Interviewer: What kind of surface does the binder cover on this target?

Designer: A largely hydrophobic patch with some polar edges, formed by helices, strands and loops of a polyketide cyclase/dehydrase from Bacteroidota. Every structure and outcome here is computed, and none is confirmed by experiment.

Interviewer: The target sequence is: MKQYHTSVTINGTLNEVWRELTNFKSYPAWNPIVGKLEGELKEGKKISTYIVPLNNTFYPVLLRYHENRELLWQGVLGAKFLLAAKHYYRLKAVTATQTELEHGEYFTGVIAYFLPKGFVKKMELAFEQHNILLKSNIENSR

The starting minibinder, 66 residues in three helices, is: MTEAERAAHRLIRIIRKYAPLAHDPTDEDLADAKADMADFTEKYINDDVSGDDKKEIFSIVGDLAR

The two are predicted to dock like this:
Amino acid sequence: MKQYHTSVTINGTLNEVWRELTNFKSYPAWNPIVGKLEGELKEGKKISTYIVPLNNTFYPVLLRYHENRELLWQGVLGAKFLLAAKHYYRLKAVTATQTELEHGEYFTGVIAYFLPKGFVKKMELAFEQHNILLKSNIENSR
Amino acid sequence: MTEAERAAHRLIRIIRKYAPLAHDPTDEDLADAKADMADFTEKYINDDVSGDDKKEIFSIVGDLAR
């Protein structure tokens, strides 16, 4: 199993961070990693996400939606035993005005076993950049 | 056809060969899929292949698998 995990502390409330995180229509204006993000935030529905470093659009299914706490979605290539990717965002209040975002992805299946470590590391670095820009958006709009 | 395109088509063939087994792959099916992936990796995802070429392969696979 391959995975990456990033985190960032944002000077904003849970609601402020969640509102920007889920403001999908804004993503093309500020996010150089997720170039487009669309879909209904309802468990069982597909999300459309354009991942710029991969130059491709994916259609994962939303598995968990907990307002102000968690988004979890899963993409599958072929079949789950071949390749599945679970992408998560989790929020935790550090204080009333500071939120920690945990952001990462798990890869499972036969194909995941063969993913190059360089690929996983590049995705990790890309989403660290994503987190920094999200933080900046939230903090600069105060 | 570019090397990235050849690699993408090989990976798609592996996916198509094994995806119909989605419900109940046997241990032999898993071993065969691992062997095919190992062969793919040796031929197309080795130390001589650039990071940009590796990204292009996975981008093409995403397009073809859709």
């Amino acid at each position: 199993m391959k995975q990456y995990h990033t985190s960032v502390t944002i000077n904003g409330t849970l609601n402020e961070v969640w509102r920007e995180l889920t403001n999908f229509k804004s993503y093309p204006a500020w996010n150089p990693i997720v170039g487009k993000l669309e879909g209904e935030l309802k468990e069982g529905k597909k999300i459309s996400t354009y991942i710029v470093p991969l130059n491709n659009t994916f259609y994962p299914v939303l598995l968990r939606y907990h307002e102000n706490r968690e988004l979890l979605w899963q993409g599958v290539l072929g079949a789950k035993f071949l390749l599945a990717a679970k992408h998560y965002y989790r929020l935790k209040a550090v204080t009333a005005t500071q939120t920690e975002l945990e952001h990462g992805e798990y890869f499972t299946g036969v194909i995941a076993y063969f993913l190059p470590k360089g690929f996983v590391k590049k995705m990790e670095l890309a989403f660290e950049q994503h987190n920094i820009l999200l933080k900046s958006n939230i903090e600069n709009s105060r | 056809m570019t090397e990235a395109e050849r690699a993408a088509h090989r990976l798609i063939r592996i996916i198509r060969k094994y995806a119909p087994l989605a419900h109940d792959p046997t241990d032999e099916d898993l071993a065969d899929a691992k062997a095919d992936m190992a062969d793919f990796t040796e031929k197309y995802i080795n130390d001589d292949v650039s990071g940009d070429d590796k990204k292009e392969i996975f981008s093409i696979v995403g397009d073809l698998a859709r």

What does A22M do to binding strength?

Designer: Predicted strength decreases. The binder's Ala22, in helix 1, only grazes target Ala79 and Phe81. With methionine the binder cannot be placed reliably, so the contacts offer no explanation. The starting design remains the baseline, the best so far on which each step builds.

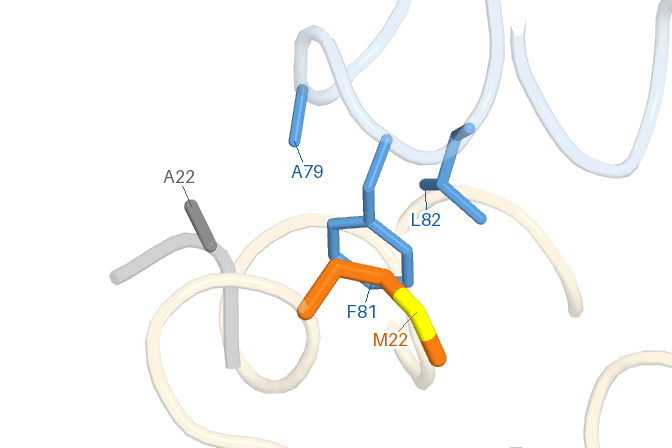
A22M is laid onto the earlier pose, with the old side chain gray, the new one orange, and target Ala79, Phe81 and Leu82 blue. Only one of the repeated predictions is pictured each time, with dashes for its possible hydrogen bonds; only those that persist from model to model count as bonds in the text.

Interviewer: Do A19M and F58Q together tend to improve or spoil binding?

Designer: They are predicted to spoil it. The binder's Ala19, in helix 1, rests against target Gly78, while its Phe58, in helix 3, covers target Leu115 and Pro116. The variant has no dependable pose. Crowding at the glycine or loss of a hydrophobic ring could each be responsible.

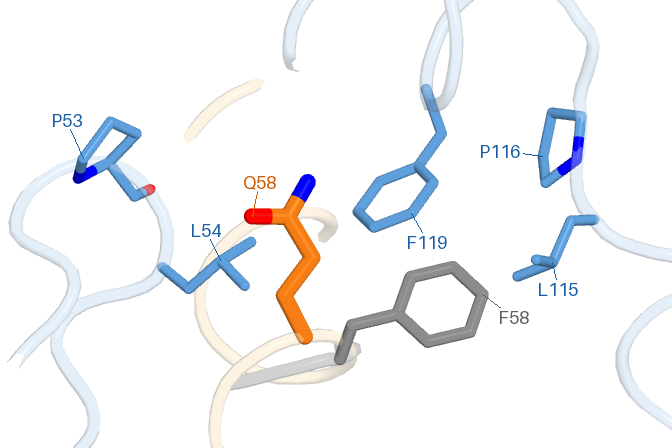
F58Q is laid onto the earlier pose near target Leu54, Leu115, Pro116 and Phe119.

Interviewer: Does M37F hurt or help?

Designer: It hurts predicted binding. Met37, in the binder's helix 2, lies against target Ile111 and Phe114, and with phenylalanine the pose becomes uncertain. Both residues are hydrophobic, so I suspect a flexible chain fits where a rigid ring does not.

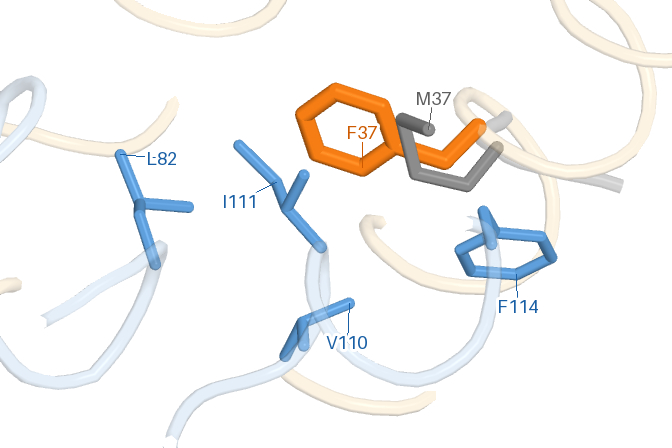
M37F is shown with target Leu82, Val110, Ile111 and Phe114.

Interviewer: Is K55A an upgrade or a downgrade?

Designer: A predicted upgrade, and it becomes the baseline. Lys55, in the binder's helix 3, puts a positive charge beside target Lys122. Alanine keeps that contact and probably relieves the repulsion. The binder's Phe58 also gains target Phe119, and its Val61 reaches target Leu77.

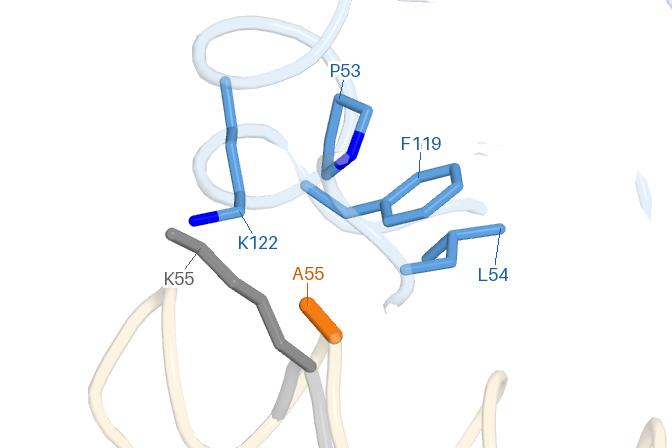
K55A is shown with target Pro53, Leu54, Phe119 and Lys122.

Interviewer: With S59Y, is binding stronger or weaker?

Designer: Weaker, as modelled. Ser59, in the binder's helix 3, hydrogen-bonds to the backbone of target Leu54 and uses its own backbone to bond with target Asn56. Tyrosine merely leans on Leu54, and several contacts elsewhere disappear. This strand edge seems to suit a small polar residue, so serine stays.

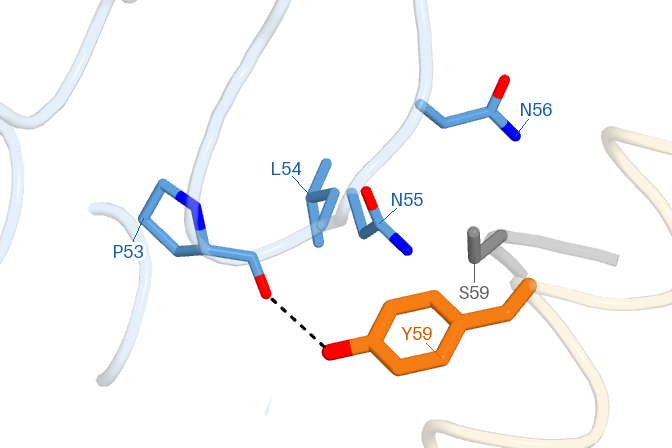
S59Y is shown with target Pro53, Leu54, Asn55 and Asn56.

Interviewer: Do I45F and K54Q reduce the binder's hold?

Designer: No, the predicted hold becomes far firmer, and both enter the baseline. At binder loop position 45, phenylalanine keeps the contact with target Pro116 and offers a broader hydrophobic face. In helix 3, the binder's Gln54 touches that proline as lysine does, but adds hydrogen bonds to the backbone of target Gly118 and Phe119. Either change could drive the gain, since this step does not separate them.

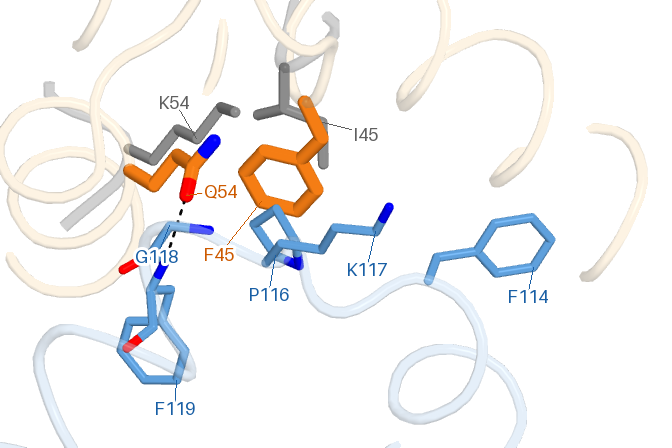
K54Q and I45F are shown with target Phe114, Pro116, Gly118 and Phe119.

Interviewer: What is the impact of A19L?

Designer: Computed binding strength decreases, so alanine stays. Both side chains touch target Gly78, and the contacts alone do not explain the drop. Glycine allows a helix to approach closely, so a small partner may fit best, which would also agree with the step containing A19M.

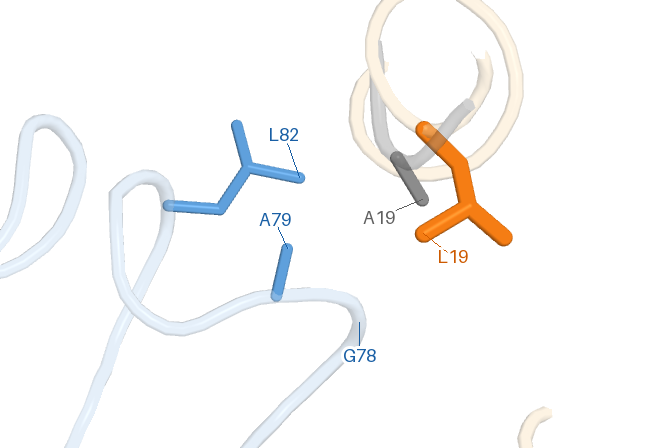
A19L is shown with target Gly78, Ala79 and Leu82.

Interviewer: Does Y18H tend to improve binding or spoil it?

Designer: It tends to spoil it in the prediction. Tyr18, in the binder's helix 1, spans target Phe81 and Leu82, whereas histidine keeps only Leu82. The smaller, more polar ring probably covers this hydrophobic loop less well.

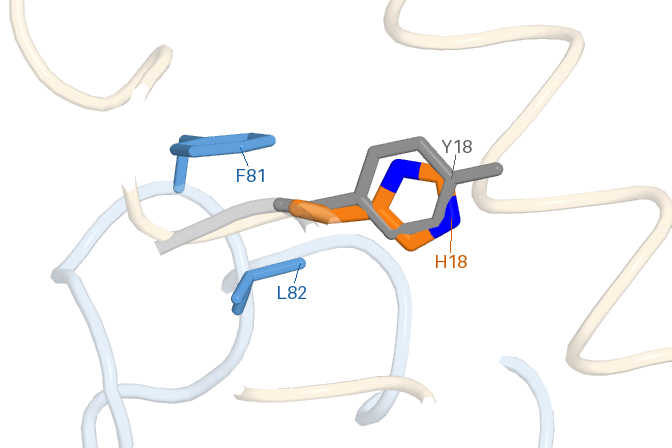
Y18H is shown with target Phe81 and Leu82.

Interviewer: Does pairing I15V with P25W hurt or help?

Designer: It hurts modelled binding. Ile15, in the binder's helix 1, bridges target Leu77 and Ile111, but the shorter valine reaches only Leu77. At binder loop position 25, tryptophan keeps proline's contact with target Phe81 and adds target Val110, while the binder's Tyr18 and Leu30 lose Phe81. Lost reach, displaced neighbours or both may be the cause.

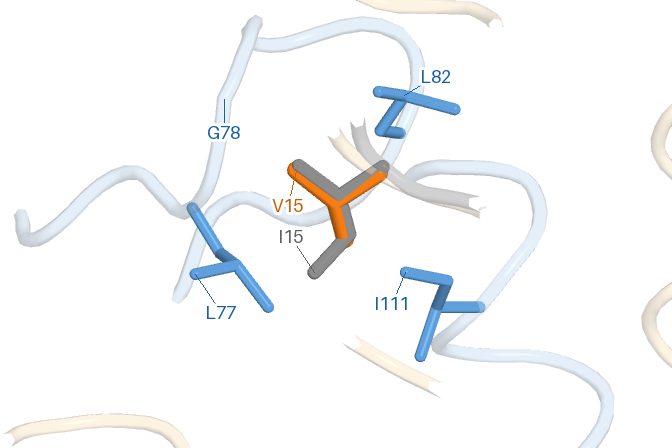
I15V is shown with target Leu77, Gly78, Leu82 and Ile111.

Interviewer: Is M37S with D63E an upgrade or a downgrade?

Designer: A large predicted downgrade. The binder's Ser37 still touches target Ile111 and Phe114, but its Ile15, Pro25 and Ala33 lose hydrophobic contacts. In helix 3, the binder's Asp63 hydrogen-bonds to target Asn56, while the longer glutamate finds no steady partner. Serine may underfill methionine's space, though the lost bond could matter too.

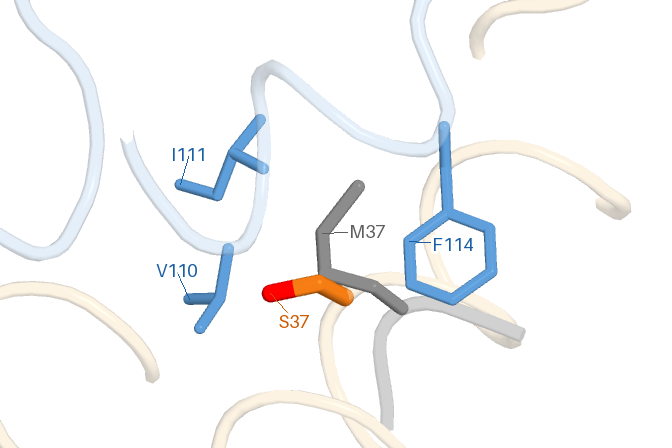
M37S is shown with target Val110, Ile111 and Phe114.

Interviewer: And A33G with K34Q: stronger or weaker?

Designer: Far weaker, by prediction. In the baseline's helix 2, Ala33 touches target Val110, and Lys34 lies along target Val110 and Phe114. The variant has no trustworthy pose to inspect. Glycine may loosen the helix, and glutamine offers less hydrocarbon than lysine, but I cannot divide the blame.

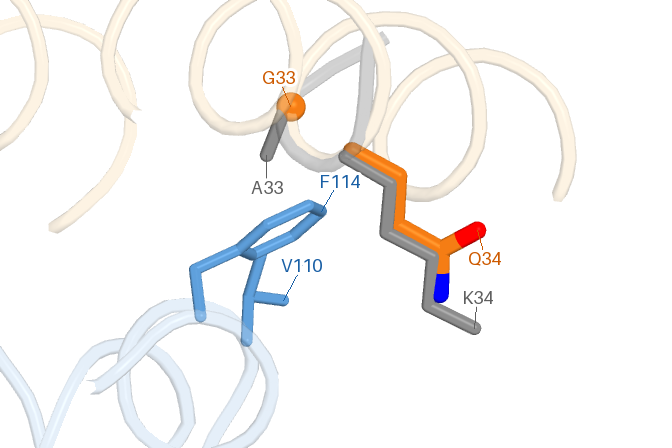
K34Q and A33G are laid onto the earlier pose beside target Val110 and Phe114.

Interviewer: Do Y18I and F58M reduce the hold?

Designer: Yes, the expected hold falls sharply, and the binder's placement becomes uncertain. In the baseline, Tyr18 covers target Phe81 and Leu82, and Phe58 meets target Leu115 and Phe119. The replacements are hydrophobic, which suggests that ring shape or size matters at one or both positions.

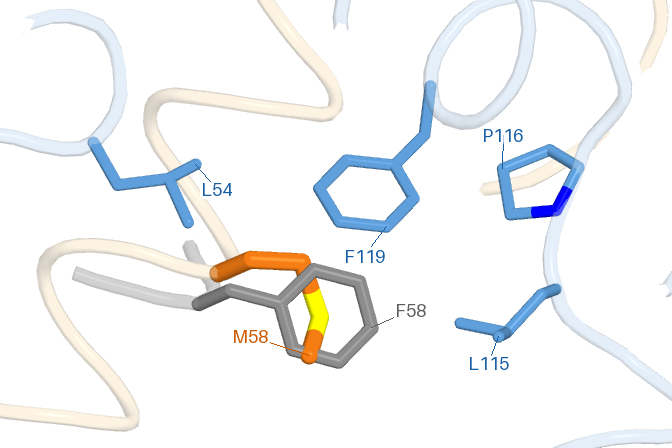
F58M is shown with target Leu54, Leu115, Pro116 and Phe119.

Interviewer: How do H23D and Q54I affect binding strength?

Designer: Predicted strength increases, and both join the baseline. The binder's loop residue His23 has no steady contact, while aspartate just brushes the oppositely charged target Lys80. The binder's Ile54 gives up glutamine's hydrogen bonds and sits against target Pro116 and Phe119. Hydrophobic packing may make up for those bonds, although neither change is isolated.

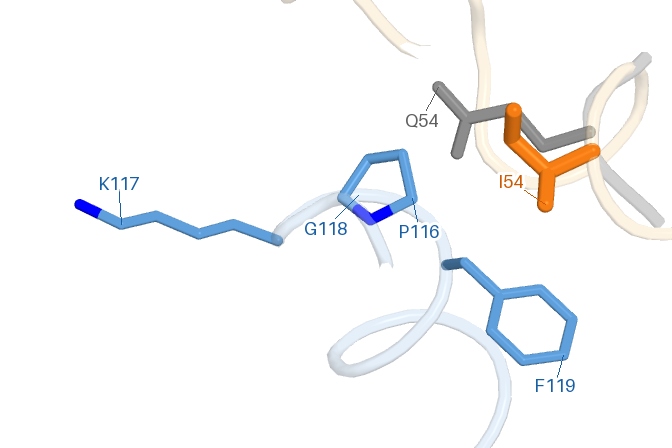
Q54I is shown with target Pro116, Lys117, Gly118 and Phe119.

Interviewer: Does F45N with D63E improve or spoil binding?

Designer: It is predicted to spoil it badly. The binder's Phe45 rests on target Pro116, whereas the small, polar asparagine makes no lasting contact. Its Glu63 only skims target Asn56, without aspartate's hydrogen bond. D63E appears in both this large drop and the one with M37S, but never alone, so its share is unclear.

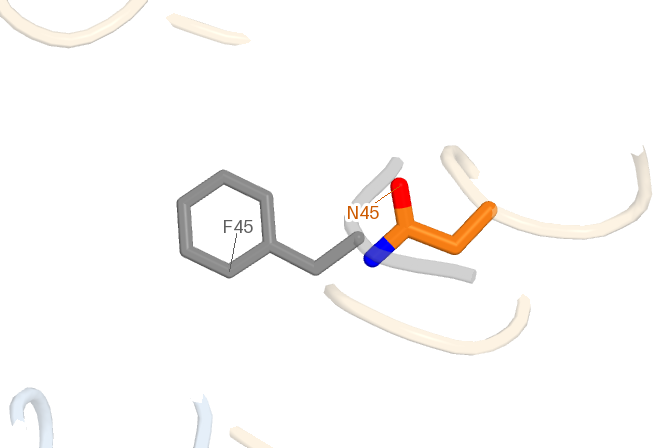
F45N is shown with the old binder laid onto the new pose and no target residue close enough to draw.

Interviewer: Does T41S hurt or help?

Designer: It helps predicted binding and is carried forward. Threonine and serine both touch target Phe114 from the binder's helix 2. The gains lie elsewhere: the binder's Phe45 adds target Phe114 and Leu115, and its Phe58 adds target Leu83. Removing a methyl group may let those rings settle closer.

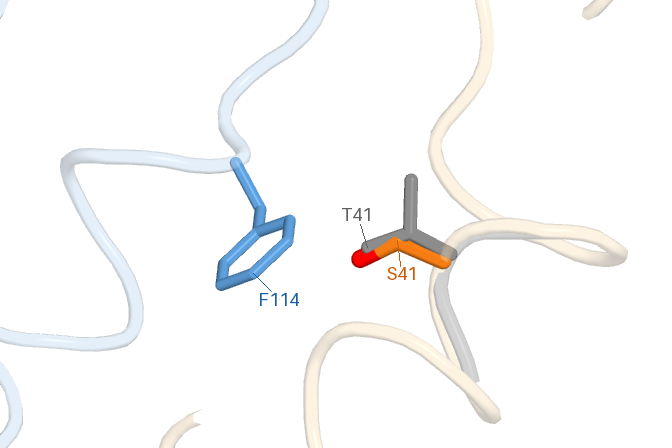
T41S is shown with target Phe114.

Interviewer: Is P25L with R66T an upgrade or a downgrade?

Designer: Neither; the prediction is a sideways move, and the baseline stays. The binder's Leu25 touches target Phe81 as proline does, with some reshuffling nearby. At the binder's end, threonine loses the hydrogen bond from Arg66 to target Asn56. That bond seems dispensable, unless the changes offset each other.

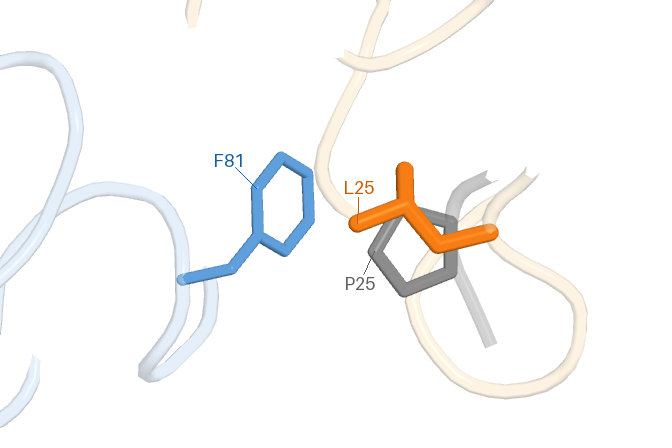
P25L is shown with target Phe81.

Interviewer: With P25W and S41G, is binding stronger or weaker?

Designer: About equal, as computed, so neither is kept. The binder's Trp25 stays on target Phe81, while its Gly41 loses serine's contact with target Phe114. New contacts may compensate, as the binder's Phe45 reaches target Ile111 and its Asp47 bonds to the backbone of target Lys117.

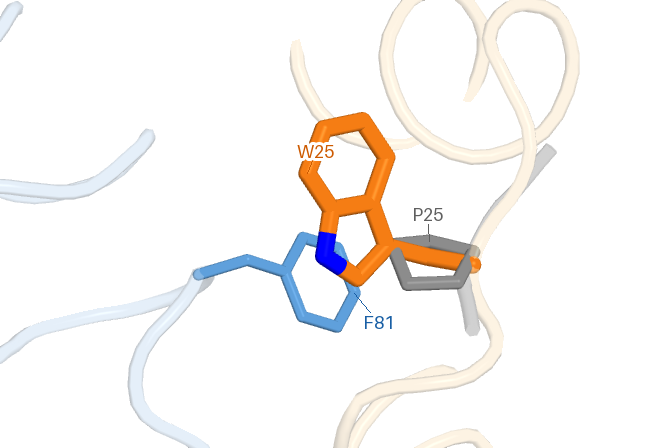
P25W is shown with target Phe81.

Interviewer: Does A22L reduce the hold?

Designer: No, the predicted hold is essentially unaffected, and alanine stays. Leucine likewise only grazes target Ala79 and Phe81. Bulk alone therefore seems not to explain the A22M result, although that step has a different baseline.

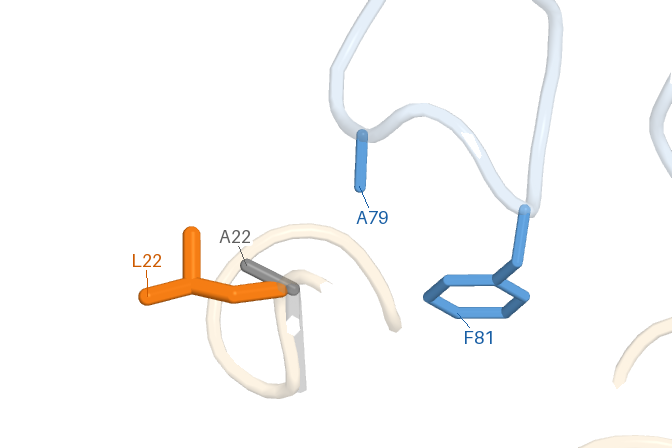
A22L is shown with target Ala79 and Phe81.

Interviewer: Which design comes out best overall?

Designer: The one carrying H23D, T41S, I45F, K54I and K55A relative to the start. Its predicted binding is far better, and its interface is modelled with confidence.

Its sequence is: MTEAERAAHRLIRIIRKYAPLADDPTDEDLADAKADMADFSEKYFNDDVSGDDIAEIFSIVGDLAR

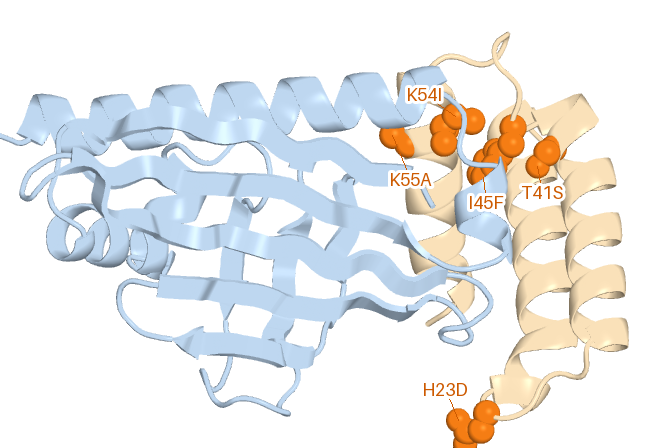
The whole final complex shows the target in pale blue and the binder in pale orange, with side chains that differ from the start as orange spheres.

Interviewer: So what does this target want from a binder?

Designer: The predictions favor hydrophobic side chains matched in shape to the patch. On the binder, that means aromatic Tyr18 over target Phe81 and Leu82, Ile15 between target Leu77 and Ile111, and flexible Met37 against target Val110, Ile111 and Phe114. The binder's Phe45, Ile54 and Phe58 cover the target stretch from Phe114 to Phe119, although the evidence for them and for Ile15 comes from paired changes.

They also favor small residues at binder positions 19, 41, 55 and 59, with Ser59 and Asp63 supplying hydrogen bonds around target Asn56. Binder position 25 looks more tolerant. They disfavor a positive charge facing target Lys122, bulk against target Gly78 or Leu54, a rigid ring at binder position 37, and trading the binder's aromatic contacts for smaller or more polar side chains.